# Editing a minibinder against mannose-6-phosphate isomerase

The target is a cupin superfamily mannose-6-phosphate isomerase from Alphaproteobacteria.

Target sequence: MPVEAISLVAKHALFDDVWAPKRVAKLDNYEVKLAKGTGSFDWHAHLDADELFLVTRGNLRIEIEEQLPVILGPGELCVIPKGVRHRPVCLTDEVHLMLLEKAGIVNTGDNPDSDLTQTIEDL

Starting binder: SEAARKRAQGRKLNREFIESLKRAIRAFRRRLRAARPGSRRARELKRLIRIGFQLIANARADIRRLA

Predicted starting complex, target first:
């Protein structure tokens, strides 16, 4: 399989869904996903997987249970450890995100909408 | 109007943010009570509590601005 560059800007241009991650690459047992956000997501945790958030556009506040929030602008990232409850809140009208997390992990822990989660769309 | 809906949503998000900050401050206070007085950990926890209250004050001001 040829090695090709992936443009995050070009991939983000392919969809308008919010809070609906799209897979753009794999790295070992991890998946690189892109998402768009507006407003806020719900409080949740992934019991068995860390989650990396990288902001490519806009400003995101990640509220973290029992901790001070983290604010991410373009080019900034943080890692939410497994089991840590958090809530992403967009501080701009729209936020573009890159996510990194394990593939195929049954990590439906306390996410009430995830027990019937469909396969992540490949871009 | 859409502007009024956005202001109401902003106020709601700030109120929820304030409640999460209060929970964080309570956790910091519990940890501070268990820390050795004067330790680096105790000083850092006091700093986090001060930041938490400052963020609450900022969020309250934002709610008034969005009224």
């Amino acid at each position: 399989m040829p090695v090709e560059a992936i443009s995050l800007v070009a991939k983000h241009a392919l969809f308008d869904d919010v809070w609906a991650p799209k897979r753009v690459a794999k790295l070992d047992n991890y998946e690189v996903k892109l998402a768009k956000g507006t407003g806020s997501f719900d409080w949740h945790a992934h019991l068995d997987a860390d989650e990396l958030f990288l902001v490519t556009r806009g400003n995101l506040r990640i509220e973290i249970e029992e901790q001070l929030p983290v604010i991410l602008g373009p080019g900034e990232l943080c890692v939410i450890p497994k089991g840590v409850r958090h809530r992403p809140v967009c501080l701009t009208d729209e936020v573009h995100l890159m996510l990194l997390e394990k593939a195929g992990i049954v990590n439906t822990g306390d996410n009430p909408d995830s027990d019937l989660t469909q396969t992540i769309e490949d871009l | 109007s859409e502007a009024a809906r956005k202001r109401a949503q902003g106020r709601k998000l700030n109120r929820e943010f304030i409640e999460s900050l209060k929970r964080a401050i309570r956790a910091f206070r519990r940890r501070l009570r268990a820390a050795r007085p004067g330790s680096r950990r105790a000083r850092e926890l006091k700093r986090l509590i001060r930041i938490g209250f400052q963020l609450i004050a900022n969020a309250r001001a934002d709610i008034r601005r969005l009224a």

All structures and binding outcomes here are computed predictions, and none has been measured.

## The first helix along the target's Arg61 to Pro69 stretch

F28V is predicted to be highly unfavorable for binding relative to the starting design, our first reference. Phe28, on the binder's first helix, lies against the target's loop residues Gln67 and Leu68. With valine the binder cannot be placed reliably, perhaps because the short side chain does not cover that surface as the ring does.

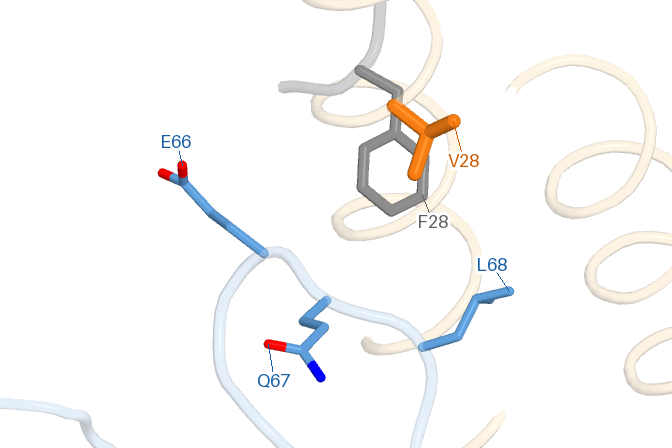
F28V, with the old side chain in gray, the new one in orange, and target residues Glu66, Gln67 and Leu68 in blue. Here and below, any dashes link polar atoms that lie close in one sampled model; the text follows the consensus of the predictions, so the two can differ.

The binder with F17A should bind far less avidly than the reference. Phe17, on the same helix, rests across the target's Arg61, Glu63 and Pro69, and without it no convincing complex emerges. The ring probably covers the proline and the aliphatic stems of the charged residues, which a methyl group cannot do.

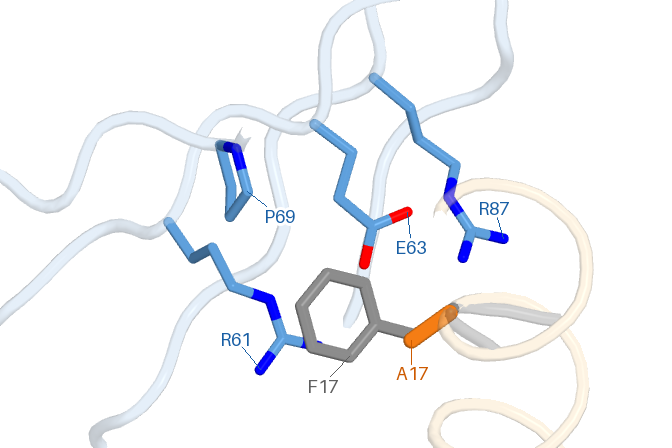
F17A laid onto the earlier design's pose, with target Arg61, Glu63, Pro69 and Arg87.

Modeling suggests that, upon A24L, the binder loses much of its affinity. Ala24 sits against the target's Glu66 and Gln67, between the binder's two interface phenylalanines. Leucine leaves the docking uncertain, possibly because it is too long for this space.

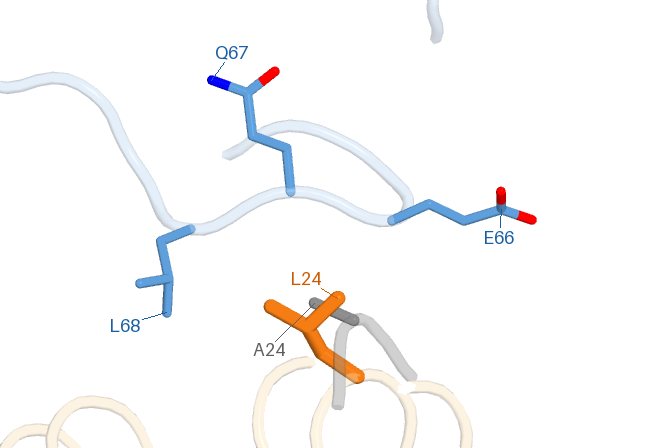
A24L beside target Glu66, Gln67 and Leu68.

Following L13Q, A24V and D62E, the target is expected to be bound better than by the reference. Val24 keeps alanine's contacts with the target's Glu66 and Gln67, and may fill the space more snugly. Gln13 settles against the target's Val89, where leucine only grazed Ser40, Arg87 and Val89. Position 62, on the second helix, makes no lasting contact either way, while the binder's Lys6 gains a salt bridge to the target's Asp93. No single edit can take the credit, and all three pass into the new reference.

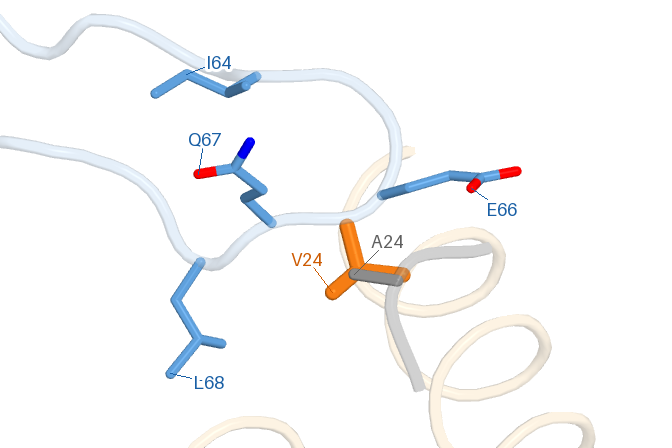
A24V beside target Ile64, Glu66, Gln67 and Leu68.

## Facing the target's Trp43 and Arg87

Next is S20R, which is computed to bind much more weakly than the reference. Arginine meets the target's Trp43, as serine did, but the binder loses its Glu16 salt bridge to the target's Arg87, along with the contacts from its Ala27 and Arg30 to the target's Glu66. A long cationic side chain in the middle of the first helix may unsettle these neighboring interactions.

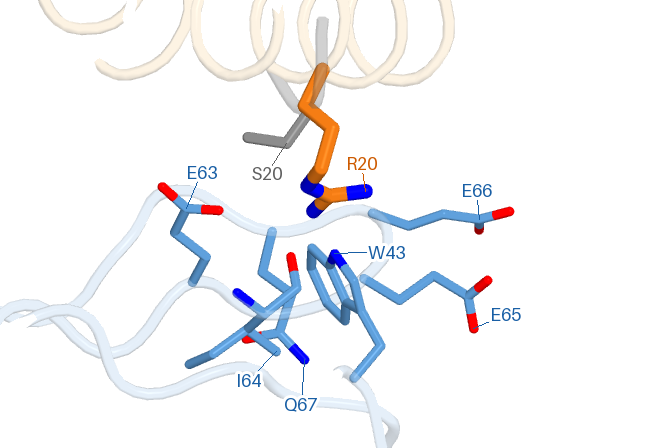
S20R with target Trp43 and the stretch from Glu63 to Gln67.

The variant with E16P and R23N, set against the reference, is a weaker binder in the model. Pro16 only brushes the target's Arg87, where glutamate formed a salt bridge. Asn23 gives up arginine's faint contact with the target's Trp43, and the binder's Ser20 loses its hold on that ring too. Proline both removes a charge and tends to distort a helix, though the two edits are not separated here.

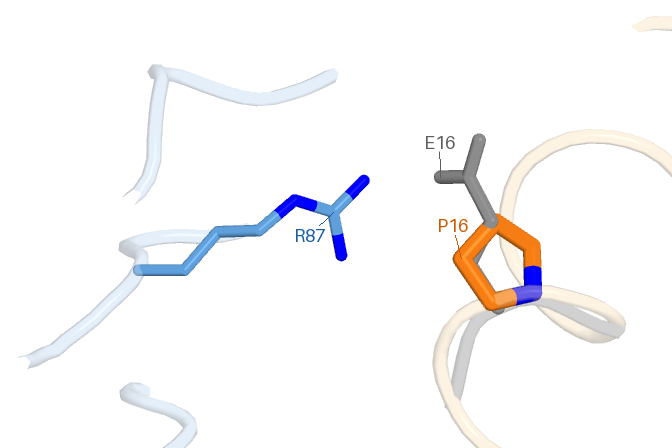
E16P opposite target Arg87.

## Around the target's Glu66 loop

Together, A27Y, F28S and R30A are predicted to be very unfavorable for binding. In the reference, Ala27 leans on the target's Glu66, Arg30 pairs with that same carboxylate, and Phe28 covers the target's Gln67 and Leu68. The variant has no trustworthy placement. Losing the ring might be enough, judging from F28V, but the other edits could contribute.

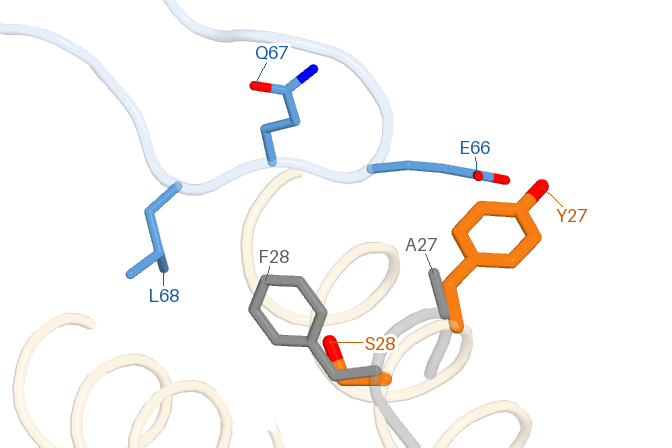
F28S and A27Y laid onto the earlier design's pose, with target Glu66, Gln67 and Leu68.

The binder with E16Y, R23I and G52W should bind much less avidly than the reference. It gives up the acid that pairs with the target's Arg87 and changes two marginal contacts, from Arg23 to the target's Trp43 and from Gly52 to the target's Leu68. Tryptophan in place of that second-helix glycine could crowd the interface, but the complex is too uncertain to identify a cause.

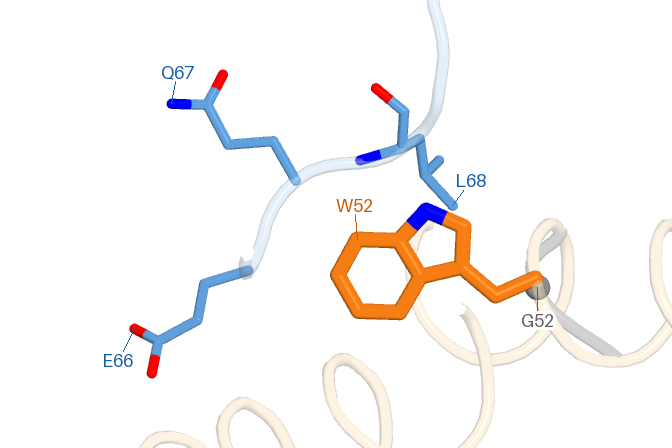
G52W laid onto the earlier design's pose, with target Glu66, Gln67 and Leu68.

Modeling suggests a large loss of affinity upon K6Y, A27K and F28M. Tyr6 lacks lysine's salt bridge to the target's Asp93, and Met28 holds the target's Leu68 but lets go of Gln67. Lys27 adds a salt bridge to the target's Glu66, yet the binder's Val24, Arg30 and Arg31 all lose their interactions with that glutamate. The new lysine may simply be displacing existing partners.

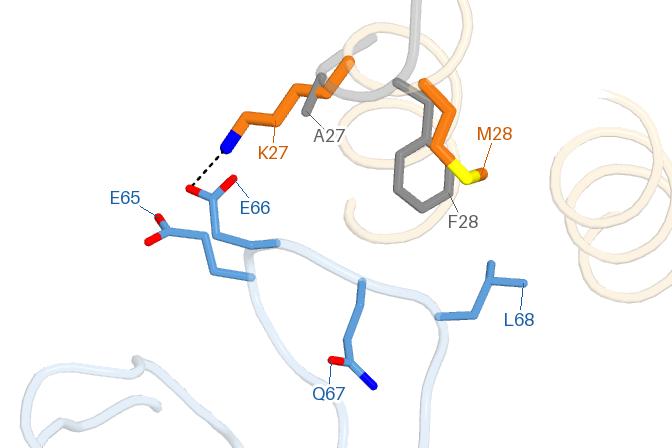
F28M and A27K beside target Glu65, Glu66, Gln67 and Leu68.

Following V24E, the target is expected to be bound far worse than by the reference. Valine lay against the target's Glu66 and Gln67, whereas glutamate pairs with the target's Lys11 in a different binding arrangement. Repulsion from Glu66 is a plausible reason for the move.

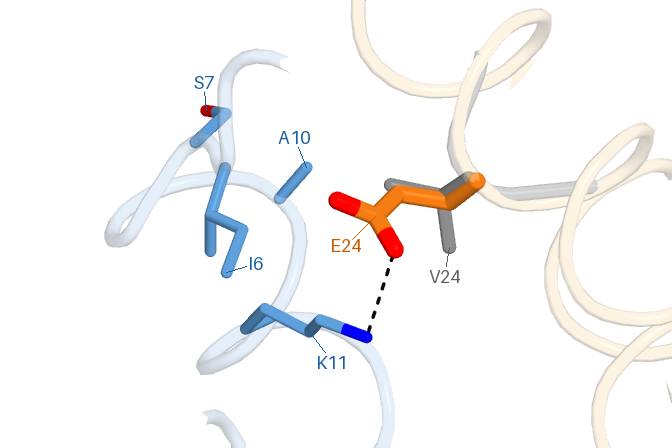
V24E, with the old binder laid onto the new pose, near target Ile6, Ser7, Ala10 and Lys11.

Q13N with V24N gives a binder computed to bind more weakly than the reference. Asn13 keeps the contact with the target's Val89 and adds a hydrogen bond to its Ser40. Asn24 stays against the target's Glu66 and hydrogen-bonds to the backbone of Ile64, Glu66 and Gln67. The binder's Phe28 also reaches Glu66, while its Arg30 loses the salt bridge there. The new bonds may not repay that loss and the cost of stripping water from the amides.

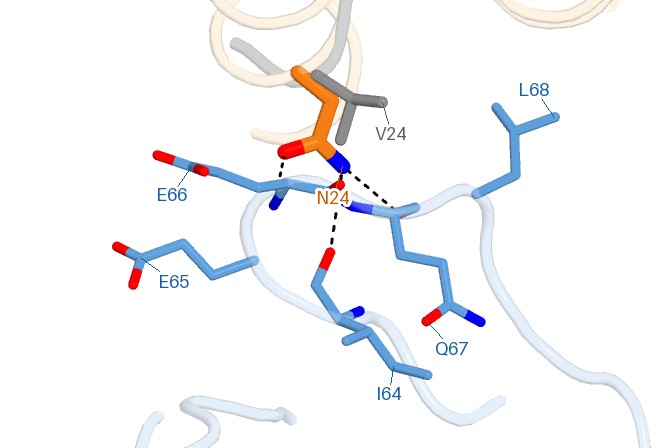
V24N beside the target stretch from Ile64 to Leu68.

## The flanks of the site and the second helix

The variant with Q13L and L48K, set against the reference, is a stronger predicted binder. Position 13 returns to leucine and now lies against the target's Gly39, where glutamine lay against Val89. On the second helix, Lys48 makes fuller contact with the target's Leu68 than leucine did, presumably through its long aliphatic stem. Either edit could be responsible, and both enter the reference.

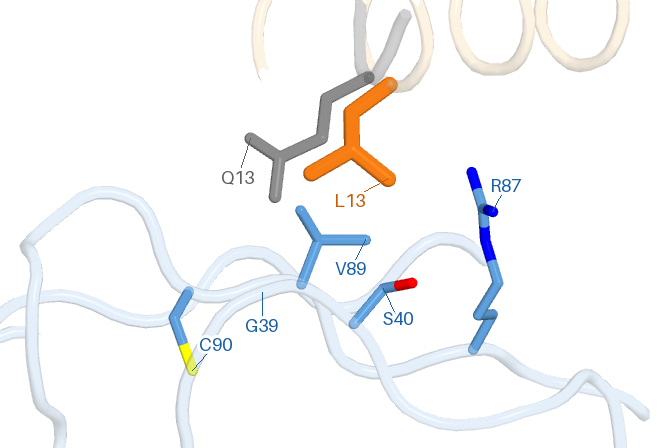
Q13L among target Gly39, Ser40, Arg87, Val89 and Cys90.

R31K with R40P is predicted to be roughly neutral for binding. In this reference Arg31 only skims the target's Glu66, and lysine does likewise with the same charge. Position 40, on the second helix, has no persistent target contact as either residue. The interface changes little, and neither edit is kept.

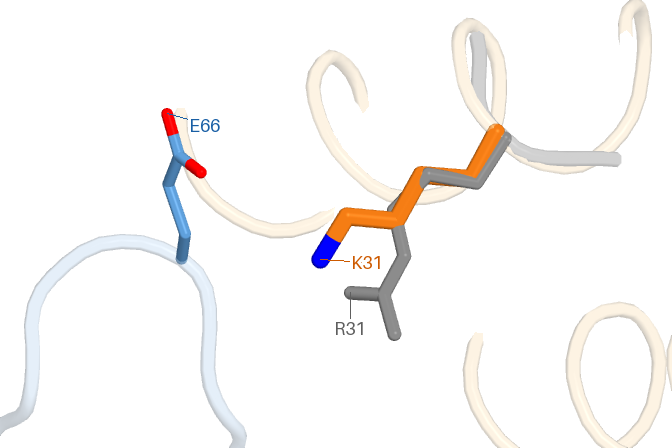
R31K near target Glu66.

The binder with F28V and L55M should bind less avidly than the reference. Met55 preserves leucine's contact with the target's Pro69, but Val28 trades the ring's coverage of the target's Gln67 and Leu68 for a glancing touch on Glu66. The binder's Val24 picks up Leu68, while its Leu13 leaves the target's Gly39. Since F28V was harmful alone, the missing ring is the likelier cause.

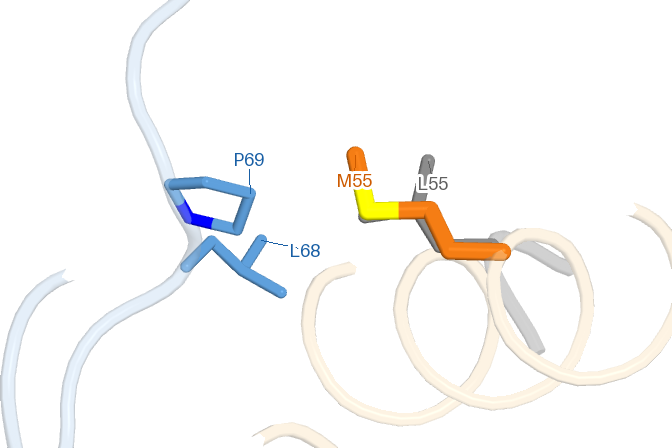
L55M beside target Leu68 and Pro69.

Modeling suggests that, upon S20A, F28N and I51L, affinity falls steeply. Ala20 remains in light contact with the target's Trp43, without serine's touch on Glu63, and Leu51 meets the target's Leu68 as isoleucine did. Asn28, however, has no stable partner. Again the binder's Val24 reaches Leu68 and its Leu13 leaves the target's Gly39. Suspicion falls mainly on the small polar replacement for Phe28, though this variant does not isolate it.

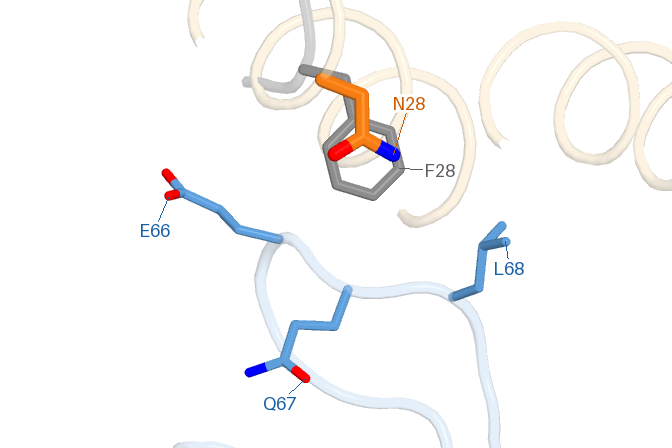
F28N beside target Glu66, Gln67 and Leu68.

## Over the target's Glu63 and Arg87 strands

Following F17W, the target is expected to be bound far worse than by the reference. Phenylalanine's seat on the target's Arg61, Glu63 and Pro69 gives way to an ill-defined complex. As both alanine and tryptophan fare badly, this site seems to select for size and shape, and aromatic character alone appears insufficient.

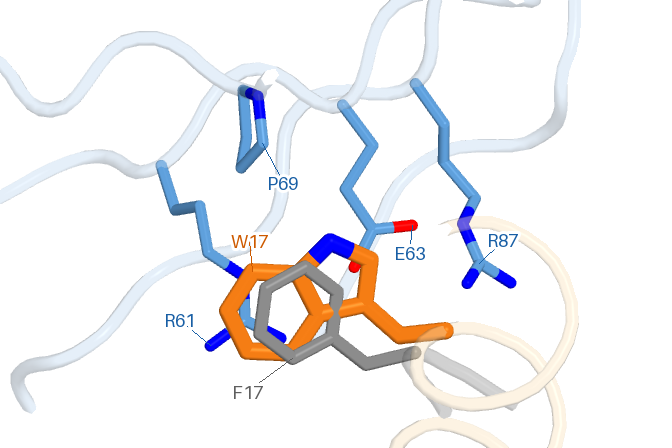
F17W laid onto the earlier design's pose, with target Arg61, Glu63, Pro69 and Arg87.

Next is S20Y, which is computed to bind more strongly than the reference. Serine here only grazes the target's Trp43 and Glu63. Tyrosine lies against both, extends to the target's Ile64 and Pro69, and hydrogen-bonds to the backbone of Ile64 and Gln67. Length alone is unlikely to explain this, given the arginine result. More probably a rigid, neutral ring fills the space while its hydroxyl finds backbone partners. This variant becomes the reference.

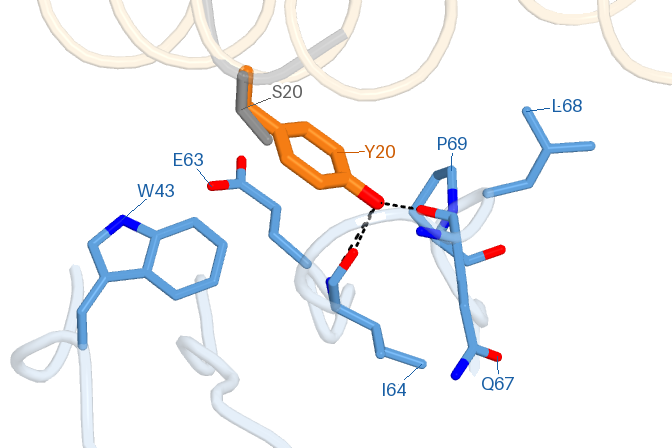
S20Y among target Trp43, Glu63, Ile64, Gln67, Leu68 and Pro69.

The variant with F17Q, Y20A and V24I, set against the reference, is a much weaker binder in the model. It removes both rings that meet the target's Glu63 and Pro69, along with tyrosine's hydrogen bonds, and enlarges the side chain facing the target's Glu66 and Gln67. No dependable docking remains, and the blame cannot be divided among the edits.

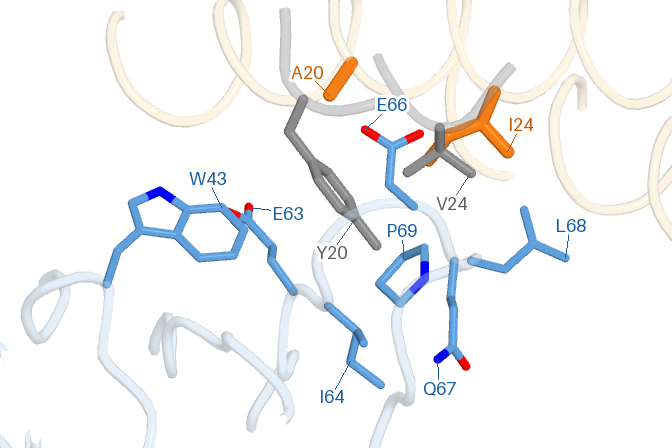
Y20A and V24I with target Trp43, Glu63, Ile64 and the loop from Glu66 to Pro69.

E16H is predicted to be unfavorable for binding relative to the reference. Glutamate's salt bridge to the target's Arg87 dwindles to a faint contact, and the binder's Leu13 slips off the target's Gly39. Histidine is mostly uncharged at neutral pH, so the missing negative charge is the likely cause, consistent with the variants carrying proline or tyrosine here.

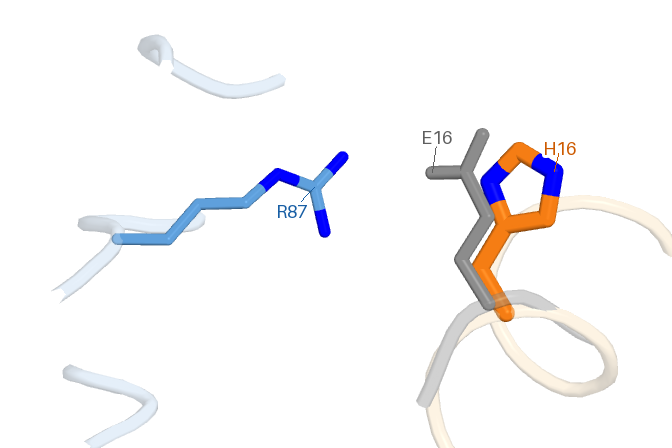
E16H opposite target Arg87.

## The whole interface

The best design overall is the reference established by S20Y, which is predicted to bind far better than the start and has a confidently modeled interface. It carries S20Y, A24V, L48K and D62E, with position 13 back at its original leucine.

Final binder: SEAARKRAQGRKLNREFIEYLKRVIRAFRRRLRAARPGSRRARELKRKIRIGFQLIANARAEIRRLA

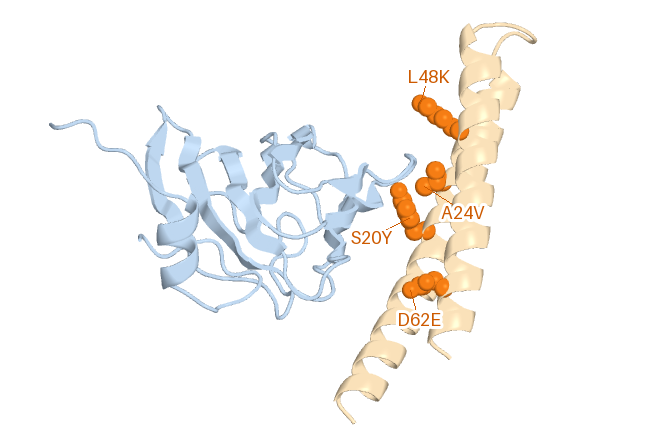
The final complex, with the target in pale blue, the binder in pale orange, and side chains that differ from the start as orange spheres.

The predictions favor an aromatic row along the binder's first helix. Phe17 covers the target's Arg61, Glu63 and Pro69, Tyr20 spans the target's Trp43 and Pro69 while bonding to nearby backbone, and Phe28 covers the target's Gln67 and Leu68. Between them, position 24 suits a compact nonpolar side chain, with valine in the best design. From the second helix, Lys48, Ile51 and Leu55 offer aliphatic surface to the target's Leu68 and Pro69, although none of these positions is tested alone.

Around this core, the predictions favor complementary charges, most clearly an acid at binder position 16 for the target's Arg87. The binder's Lys6 and Arg30 pair with the target's Asp93 and Glu66 respectively. Its Arg31 bonds to the backbone of that glutamate, and its Leu13 rests on the target's Gly39 and Val89.

The predictions argue against replacing either interface phenylalanine, removing the charge at position 16, placing arginine at 20, or putting leucine or glutamate at 24. They also disfavor new hydrogen bonds or salt bridges around the target's Glu66 when these come at the expense of the interactions already holding that loop.